Substitutions in a nanobody against a bacterial carrier domain-containing protein

The target was a bacterial carrier domain-containing protein.

Target sequence: MKTAEALHQAVASALRGIAPEADIDSIDPAASLREQLDLDSFDFLNVLITLQETVGVDIPEADYGRVDSLNALVAYLMAA

Starting nanobody sequence: QVQLQESGGGLVQPGSSLRLSCAASGFDLDDGIFAWVRQAPGKGPEWVSSIFVRPDYKYYATSVKGRFSISRDNPSKTLYLQMNSLRPEDSAVYYCARSDDDNTFDPYAYRGQGTQVTVSS

Predicted structure:
Amino acid sequence: MKTAEALHQAVASALRGIAPEADIDSIDPAASLREQLDLDSFDFLNVLITLQETVGVDIPEADYGRVDSLNALVAYLMAA
Amino acid sequence: QVQLQESGGGLVQPGSSLRLSCAASGFDLDDGIFAWVRQAPGKGPEWVSSIFVRPDYKYYATSVKGRFSISRDNPSKTLYLQMNSLRPEDSAVYYCARSDDDNTFDPYAYRGQGTQVTVSS
Repeated sequence: MKTAEALHQAVASALRGIAPEADIDSIDPAASLREQLDLDSFDFLNVLITLQETVGVDIPEADYGRVDSLNALVAYLMAA
Repeated sequence: QVQLQESGGGLVQPGSSLRLSCAASGFDLDDGIFAWVRQAPGKGPEWVSSIFVRPDYKYYATSVKGRFSISRDNPSKTLYLQMNSLRPEDSAVYYCARSDDDNTFDPYAYRGQGTQVTVSS
């Protein structure tokens, strides 16, 4: 069963896997994840792949530009 | 349009505490992301803290973490920022803002008129 809490934790876990030294609680959840965490395109793709596996939701490539913040990712995963 | 009104600022000495309030009208605080942003004279806006509701997840800029606390009271439609151990560098106009989805939007476009905080000895 999806809850916003479980999705928040899943996104945080995926981000820690890619940026283990990042303080996820000190980023702006409404702003770009790539800019705040200095992620390149491959790192960001790996975050999305991890989320698709752990949450069991497909994120089509057409939607990659719509999920570039923590808020947008959680909202997307809740709706899917 | 959504209206936000900040209050609670003032002139205080270093080490003091203040609690800012943000009254919302035209919407509930039970959905989305709400934030405090500050702007000192001659500088660009600086993100301070956000709250993502349901459940409440709270985020703080490194410069204020451990000193500031964001909270909300949904029945009164009020967002708060408790500021402890204030320093002169915290002096700024503080704005509250709403952001529900920011992939294509300025996340702080919807904000009030601000409340002045001045920390001076």

The structures and binding effects described here, however plausible, were all computed and never measured.

The first trial made K58N in CDR2 of the starting nanobody, which served as the template. Lys58 only grazed the target's Asp25. On the matter of K58N, predicted binding was essentially unaffected. Asn58 grazed the same residue, which suggested that this side chain contributed little, and the template stayed as it was.

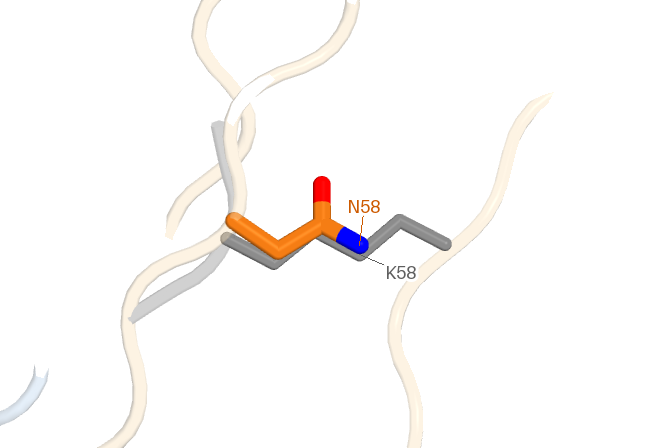
Close-up of K58N, with the old side chain gray and the new one orange; target residues, blue in close-ups, are too distant to appear here. Only one of the repeated predictions is pictured each time, with dashes for its possible hydrogen bonds; the description keeps to bonds found in a majority of the models.

The second trial combined S50W and F52V in CDR2 with D100L in CDR3. Ser50 had rested against the target's Pro29 and Phe52 against its His8 and Asn71, while Asp100 brushed Asn71. What the trio did to predicted binding was weaken it severely, and it was dropped. No reliable pose emerged. Crowding by tryptophan or loss of the phenyl ring could have been responsible, but the effects could not be separated.

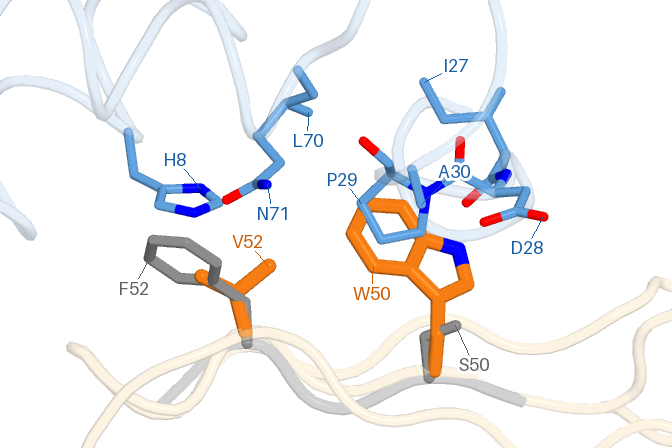
S50W and F52V laid onto the template's pose, with target residues including His8, Pro29, Leu70 and Asn71.

Next came Y108A in CDR3, where Tyr108 lay against the target's Asp28 and hydrogen-bonded to it. The modelled complex with this variant held together less tightly than the template's. The variant could not be placed with confidence, but alanine has neither the reach nor the hydroxyl to engage that aspartate, which probably explained the loss. Tyr108 stayed.

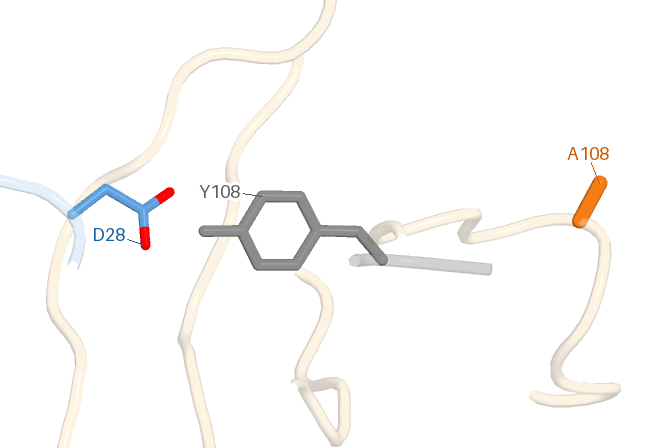
Y108A laid onto the template's pose, beside the target's Asp28.

The fourth trial took D100L alone, replacing a residue that only skimmed the target's Asn71. My read on the prediction was probably no real difference. Leu100 found no lasting contact, so its hydrophobic surface apparently had nothing to bury itself against. The substitution was not kept.

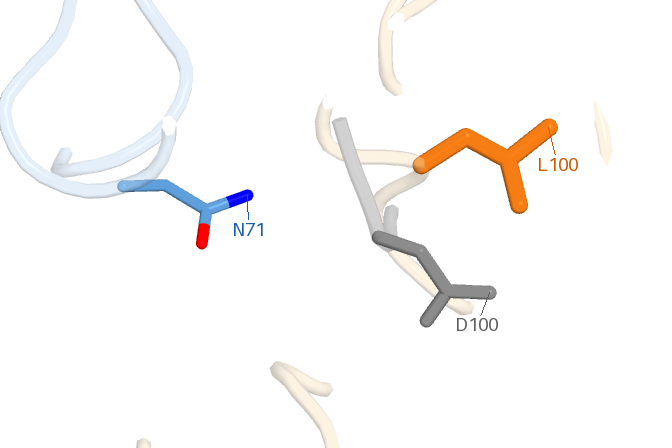
D100L near the target's Asn71.

Y57P replaced a CDR2 tyrosine that leaned on the target's helical residues Glu5 and His8 and hydrogen-bonded to the Glu5 backbone. Adding it to the binder was expected to make binding no different. Pro57 retained only His8, while the binder's Pro107 picked up the target's Ala30. The tyrosine's hydrogen bond therefore seemed dispensable, though the template was unchanged.

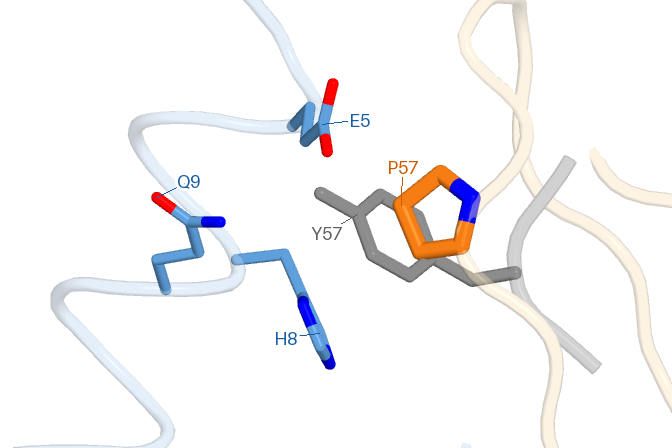
Y57P with the target's Glu5, His8 and Gln9.

The sixth trial, Y108L, returned to the tyrosine bonded to the target's Asp28. With this substitution, predicted binding suffered, and the template stood. There was no trustworthy pose to inspect, but hydrophobic bulk alone appeared insufficient. An aspartate offers hydrogen-bond acceptors, and a leucine side chain has nothing to donate.

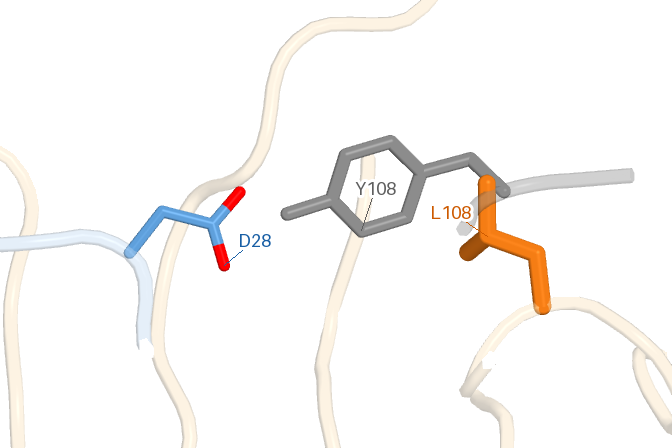
Y108L beside the target's Asp28.

F52Y and P55N in CDR2 were then tried with S99D in CDR3. On the target, Phe52 had contacted His8 and Asn71, Pro55 had met Glu5, and Ser99 had lightly touched Ala30 and Asn71. What they did to computed binding was leave it about as it was, and none was retained. Tyr52 lay against the target's Ala4 and His8, while Asn55 and Asp99 made only glancing contacts. Another aromatic ring seemed acceptable at position 52, at least in this company.

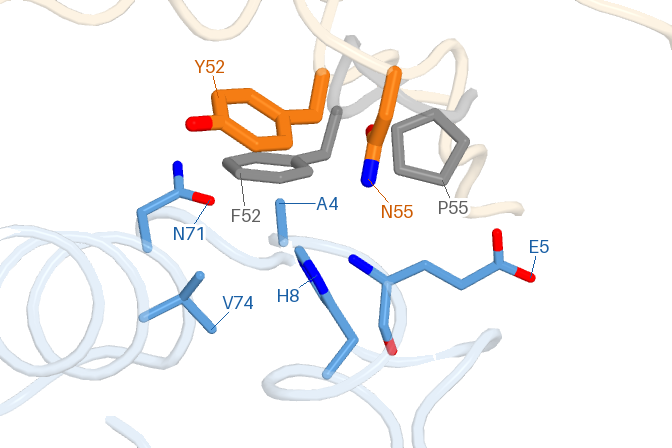
F52Y and P55N with the target's Ala4, Glu5, His8, Asn71 and Val74.

The eighth trial made S50D, at the serine that sat against the target's Pro29. The variant was predicted to bind less tightly than the template and was set aside. Its pose was uncertain, but a carboxylate would plausibly be costly to bury against a proline ring, particularly with the target's Asp28 nearby.

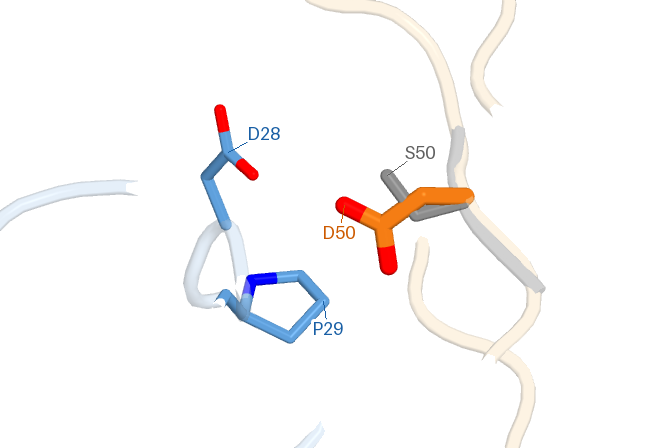
S50D laid onto the template's pose, with the target's Asp28 and Pro29.

The ninth trial joined I33L in CDR1, S50N in CDR2 and D102L in CDR3. Ile33 had touched the target's Pro29 and Asn71, Ser50 had shared Pro29, and Asp102 had no consistent partner. I read the prediction as probably a large loss in affinity, and the set was discarded. No dependable structure showed why. I suspected S50N, since each variant with a larger residue there had fared poorly, but this trial did not isolate it.

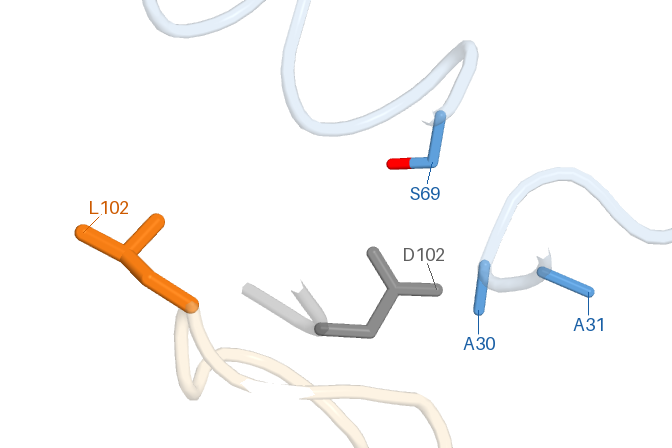
D102L laid onto the template's pose, with the target's Ala30, Ala31 and Ser69.

I33L was then tried alone, at the isoleucine lying against the target's Pro29 and Asn71. Adding it was expected to make binding tighter, and this variant became the template. Leu33 kept both contacts and also reached the target's Ala30, as did the binder's Pro107. Leucine is the same size as isoleucine but branches farther from the backbone, so the gain probably came from a better fit to this loop. It also pointed suspicion for the preceding loss toward the other substitutions.

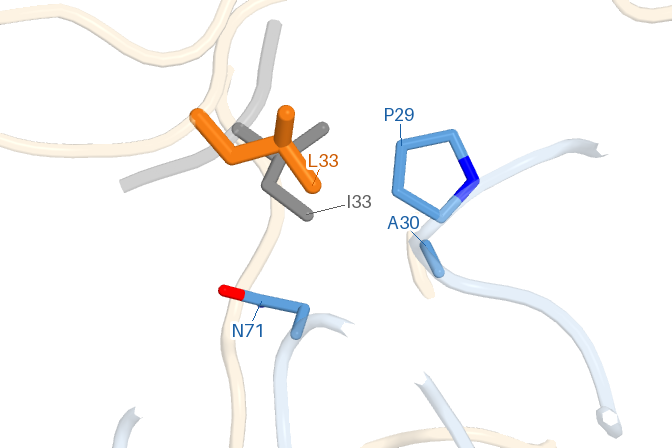
I33L with the target's Pro29, Ala30 and Asn71.

The eleventh trial, L33F, put a ring where leucine spanned the target's Pro29, Ala30 and Asn71. On this substitution, modelled binding suffered. Phe33 held Pro29 and Asn71 but lost Ala30, suggesting that a flat, rigid ring followed the surface less well. Leu33 remained.

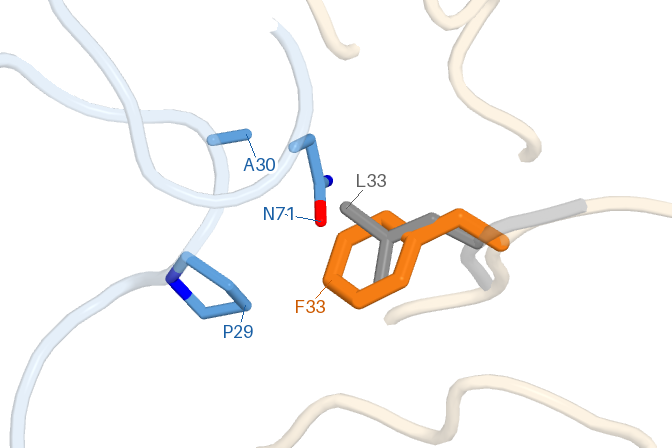
L33F with the target's Pro29, Ala30 and Asn71.

Y108L was next made in the Leu33 template, where Tyr108 hydrogen-bonded to the target's Asp28 and rested on its Ala30. What it did to predicted binding was weaken it, so tyrosine was kept. Leu108 made no stable contact, and the neighbouring Pro107 lost Ala30 too. The tyrosine may have both supplied a hydrogen bond and held this end of CDR3 against the target.

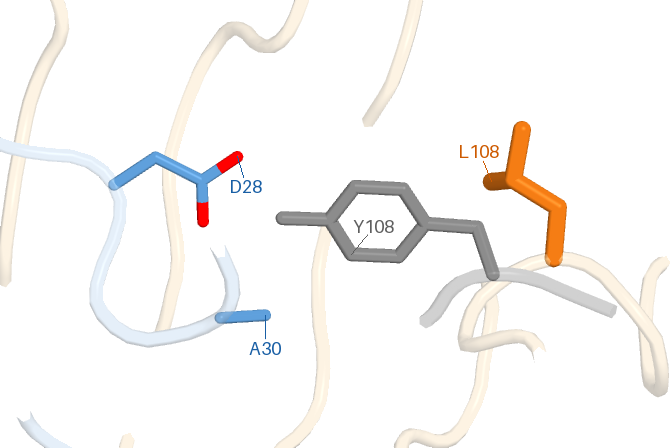
Y108L with the target's Asp28 and Ala30.

The thirteenth trial made D101I in CDR3, where Asp101 lay against Ala75 in a target helix. The computed complex was tighter than the template's, and the substitution was carried forward alongside I33L. Ile101 settled instead on the target's Asn71 and Ala72, and the binder's Ser99 gained a hydrogen bond to Asn71. A branched nonpolar side chain probably suited that stretch of helix, although the new bond may have contributed.

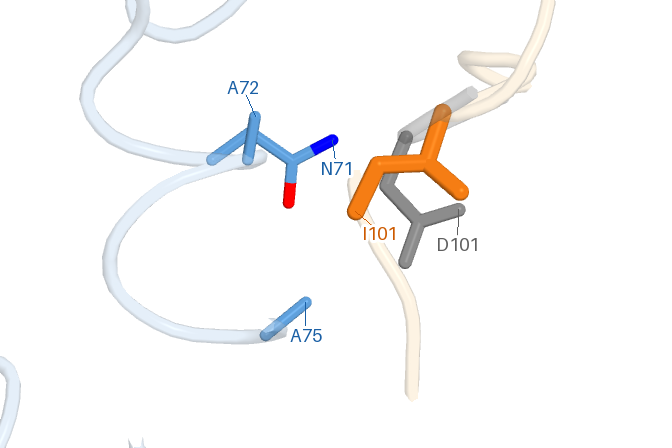
D101I with the target's Asn71, Ala72 and Ala75.

L33F was then tried with Ile101 in place, Leu33 still contacting the target's Pro29, Ala30 and Asn71. My read on the calculation was probably a loss in affinity, and leucine stayed. Phe33 retained only Asn71. The binder's Phe52 also lost the target's His8, Pro29 and Leu70 while gaining Ala4, so the larger residue seemed to disturb a neighbour that shared the same patch.

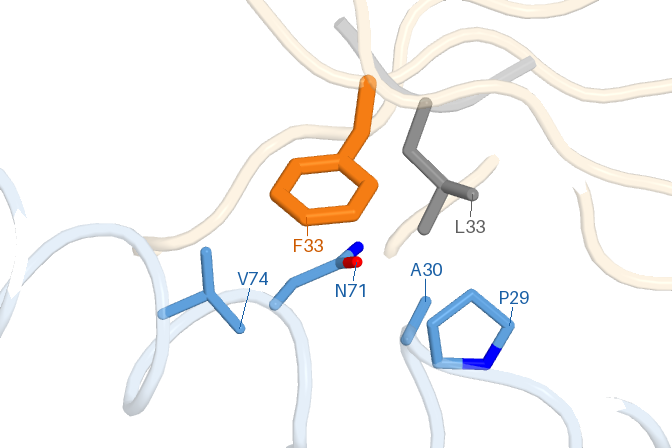
L33F with the target's Pro29, Ala30, Asn71 and Val74.

The fifteenth trial combined P55N, Y57S and S99A. On the target, Pro55 had touched Ala4 and Glu5, Tyr57 had leaned on His8, and Ser99 had hydrogen-bonded to Asn71. Adding the three was expected to make binding tighter, and all entered the template. Yet Asn55 kept only Ala4, Ser57 merely brushed His8, and Ala99 grazed Ala30 and Asn71. These sparser contacts did not explain the gain, and no single substitution could be credited.

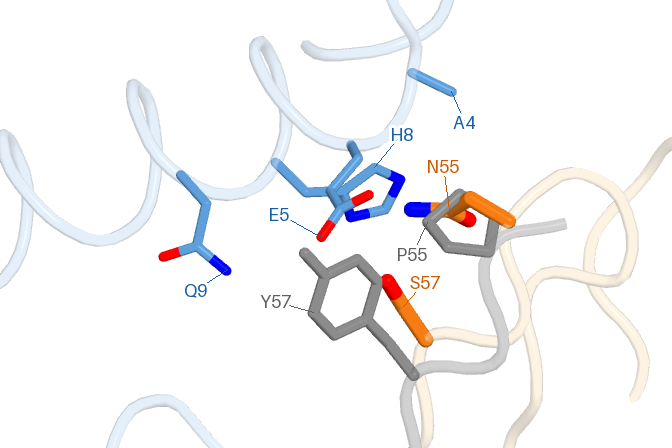
P55N and Y57S with the target's Ala4, Glu5, His8 and Gln9.

F52L changed the CDR2 ring that by then lay among the target's His8, Pro29, Leu70 and Asn71. As for predicted binding, it suffered badly, and Phe52 was retained. Leu52 scarcely reached His8 and Asn71, and the binder's Asn55 lost the target's Ala4. A new hydrogen bond from the binder's Thr104 to the target's Asp68 did not compensate. A broad aromatic ring seemed necessary to bridge the loop and helices that met here.

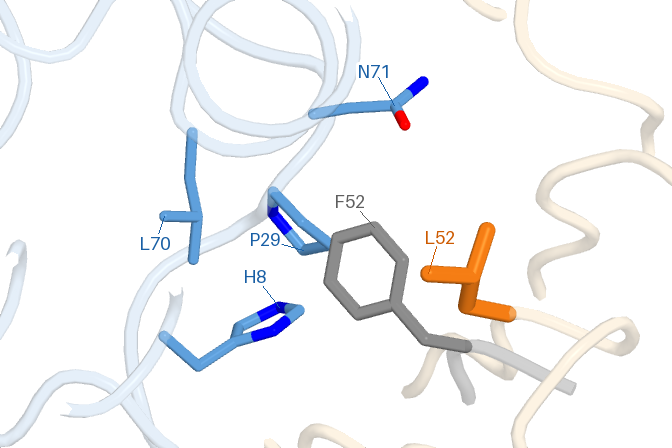
F52L with the target's His8, Pro29, Leu70 and Asn71.

The seventeenth trial brought together R54S and N55H in CDR2 and I101E in CDR3. Arg54 and Asn55 had both rested on the target's Ala4, and Ile101 on its Asn71 and Ala72. Their effect on modelled binding was to leave it much as it was, so the template stood. Ser54 nearly let go of Ala4, and Glu101 moved to the target's Ala75, while His55 met its Ala4, Glu5 and His8 and hydrogen-bonded to His8. Gains and losses may have cancelled.

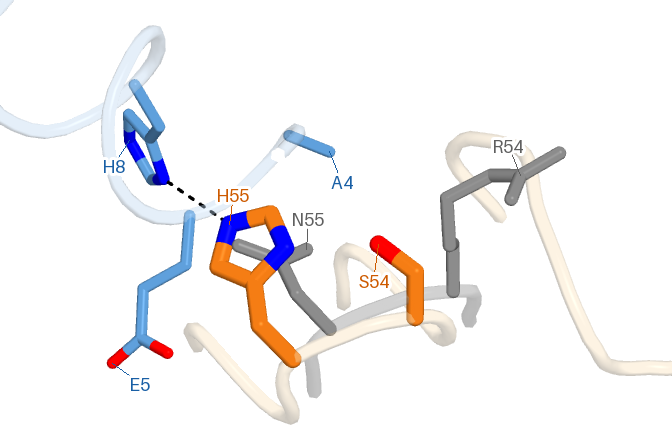
N55H and R54S with the target's Ala4, Glu5 and His8.

N55Y replaced the asparagine that sat against the target's Ala4. The variant was predicted to bind less tightly than the template and was not kept. Tyr55 reached the target's Glu5 as well as Ala4, but the binder's Phe52 lost the target's Leu70. Extra contact at the rim may have come at the expense of more valuable packing in the centre.

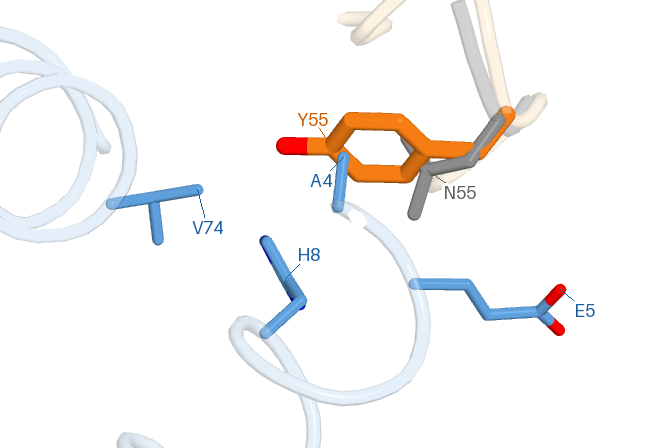
N55Y with the target's Ala4, Glu5, His8 and Val74.

The best design overall came from the fifteenth trial and carried I33L, P55N, Y57S, S99A and D101I. It was predicted to bind far better than the starting nanobody, with a confidently modelled interface.

Final sequence: QVQLQESGGGLVQPGSSLRLSCAASGFDLDDGLFAWVRQAPGKGPEWVSSIFVRNDSKYYATSVKGRFSISRDNPSKTLYLQMNSLRPEDSAVYYCARADIDNTFDPYAYRGQGTQVTVSS

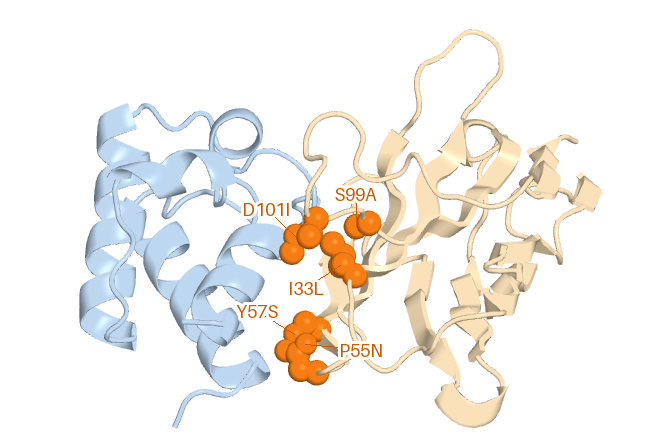
The whole final complex, with the target pale blue, the binder pale orange and the side chains that differ from the start as orange spheres.

Taken together, the predictions favored a binder fitted closely around the target's Pro29 loop and the adjoining helices. That meant leucine at binder position 33, a small serine at 50, an aromatic ring at 52 and a tyrosine at 108 to hydrogen-bond with the target's Asp28. Isoleucine was preferred to aspartate at 101, beside the target's Asn71 and Ala72. The binder's Asn55, Ser57 and Ala99 were favored as a group, while positions 58 and 100 seemed indifferent to the changes tried.

The binder's Trp47 and Tyr59 also lay along the target loop, Tyr60 bonded through its backbone to the target's Asp25 and Ser26, and Lys65 formed a salt bridge with the target's Asp23. None of these was varied, so their importance was inferred from contacts alone. The predictions argued against phenylalanine at 33, larger or acidic residues at 50, aliphatic replacements at 52 or 108, and tyrosine at 55.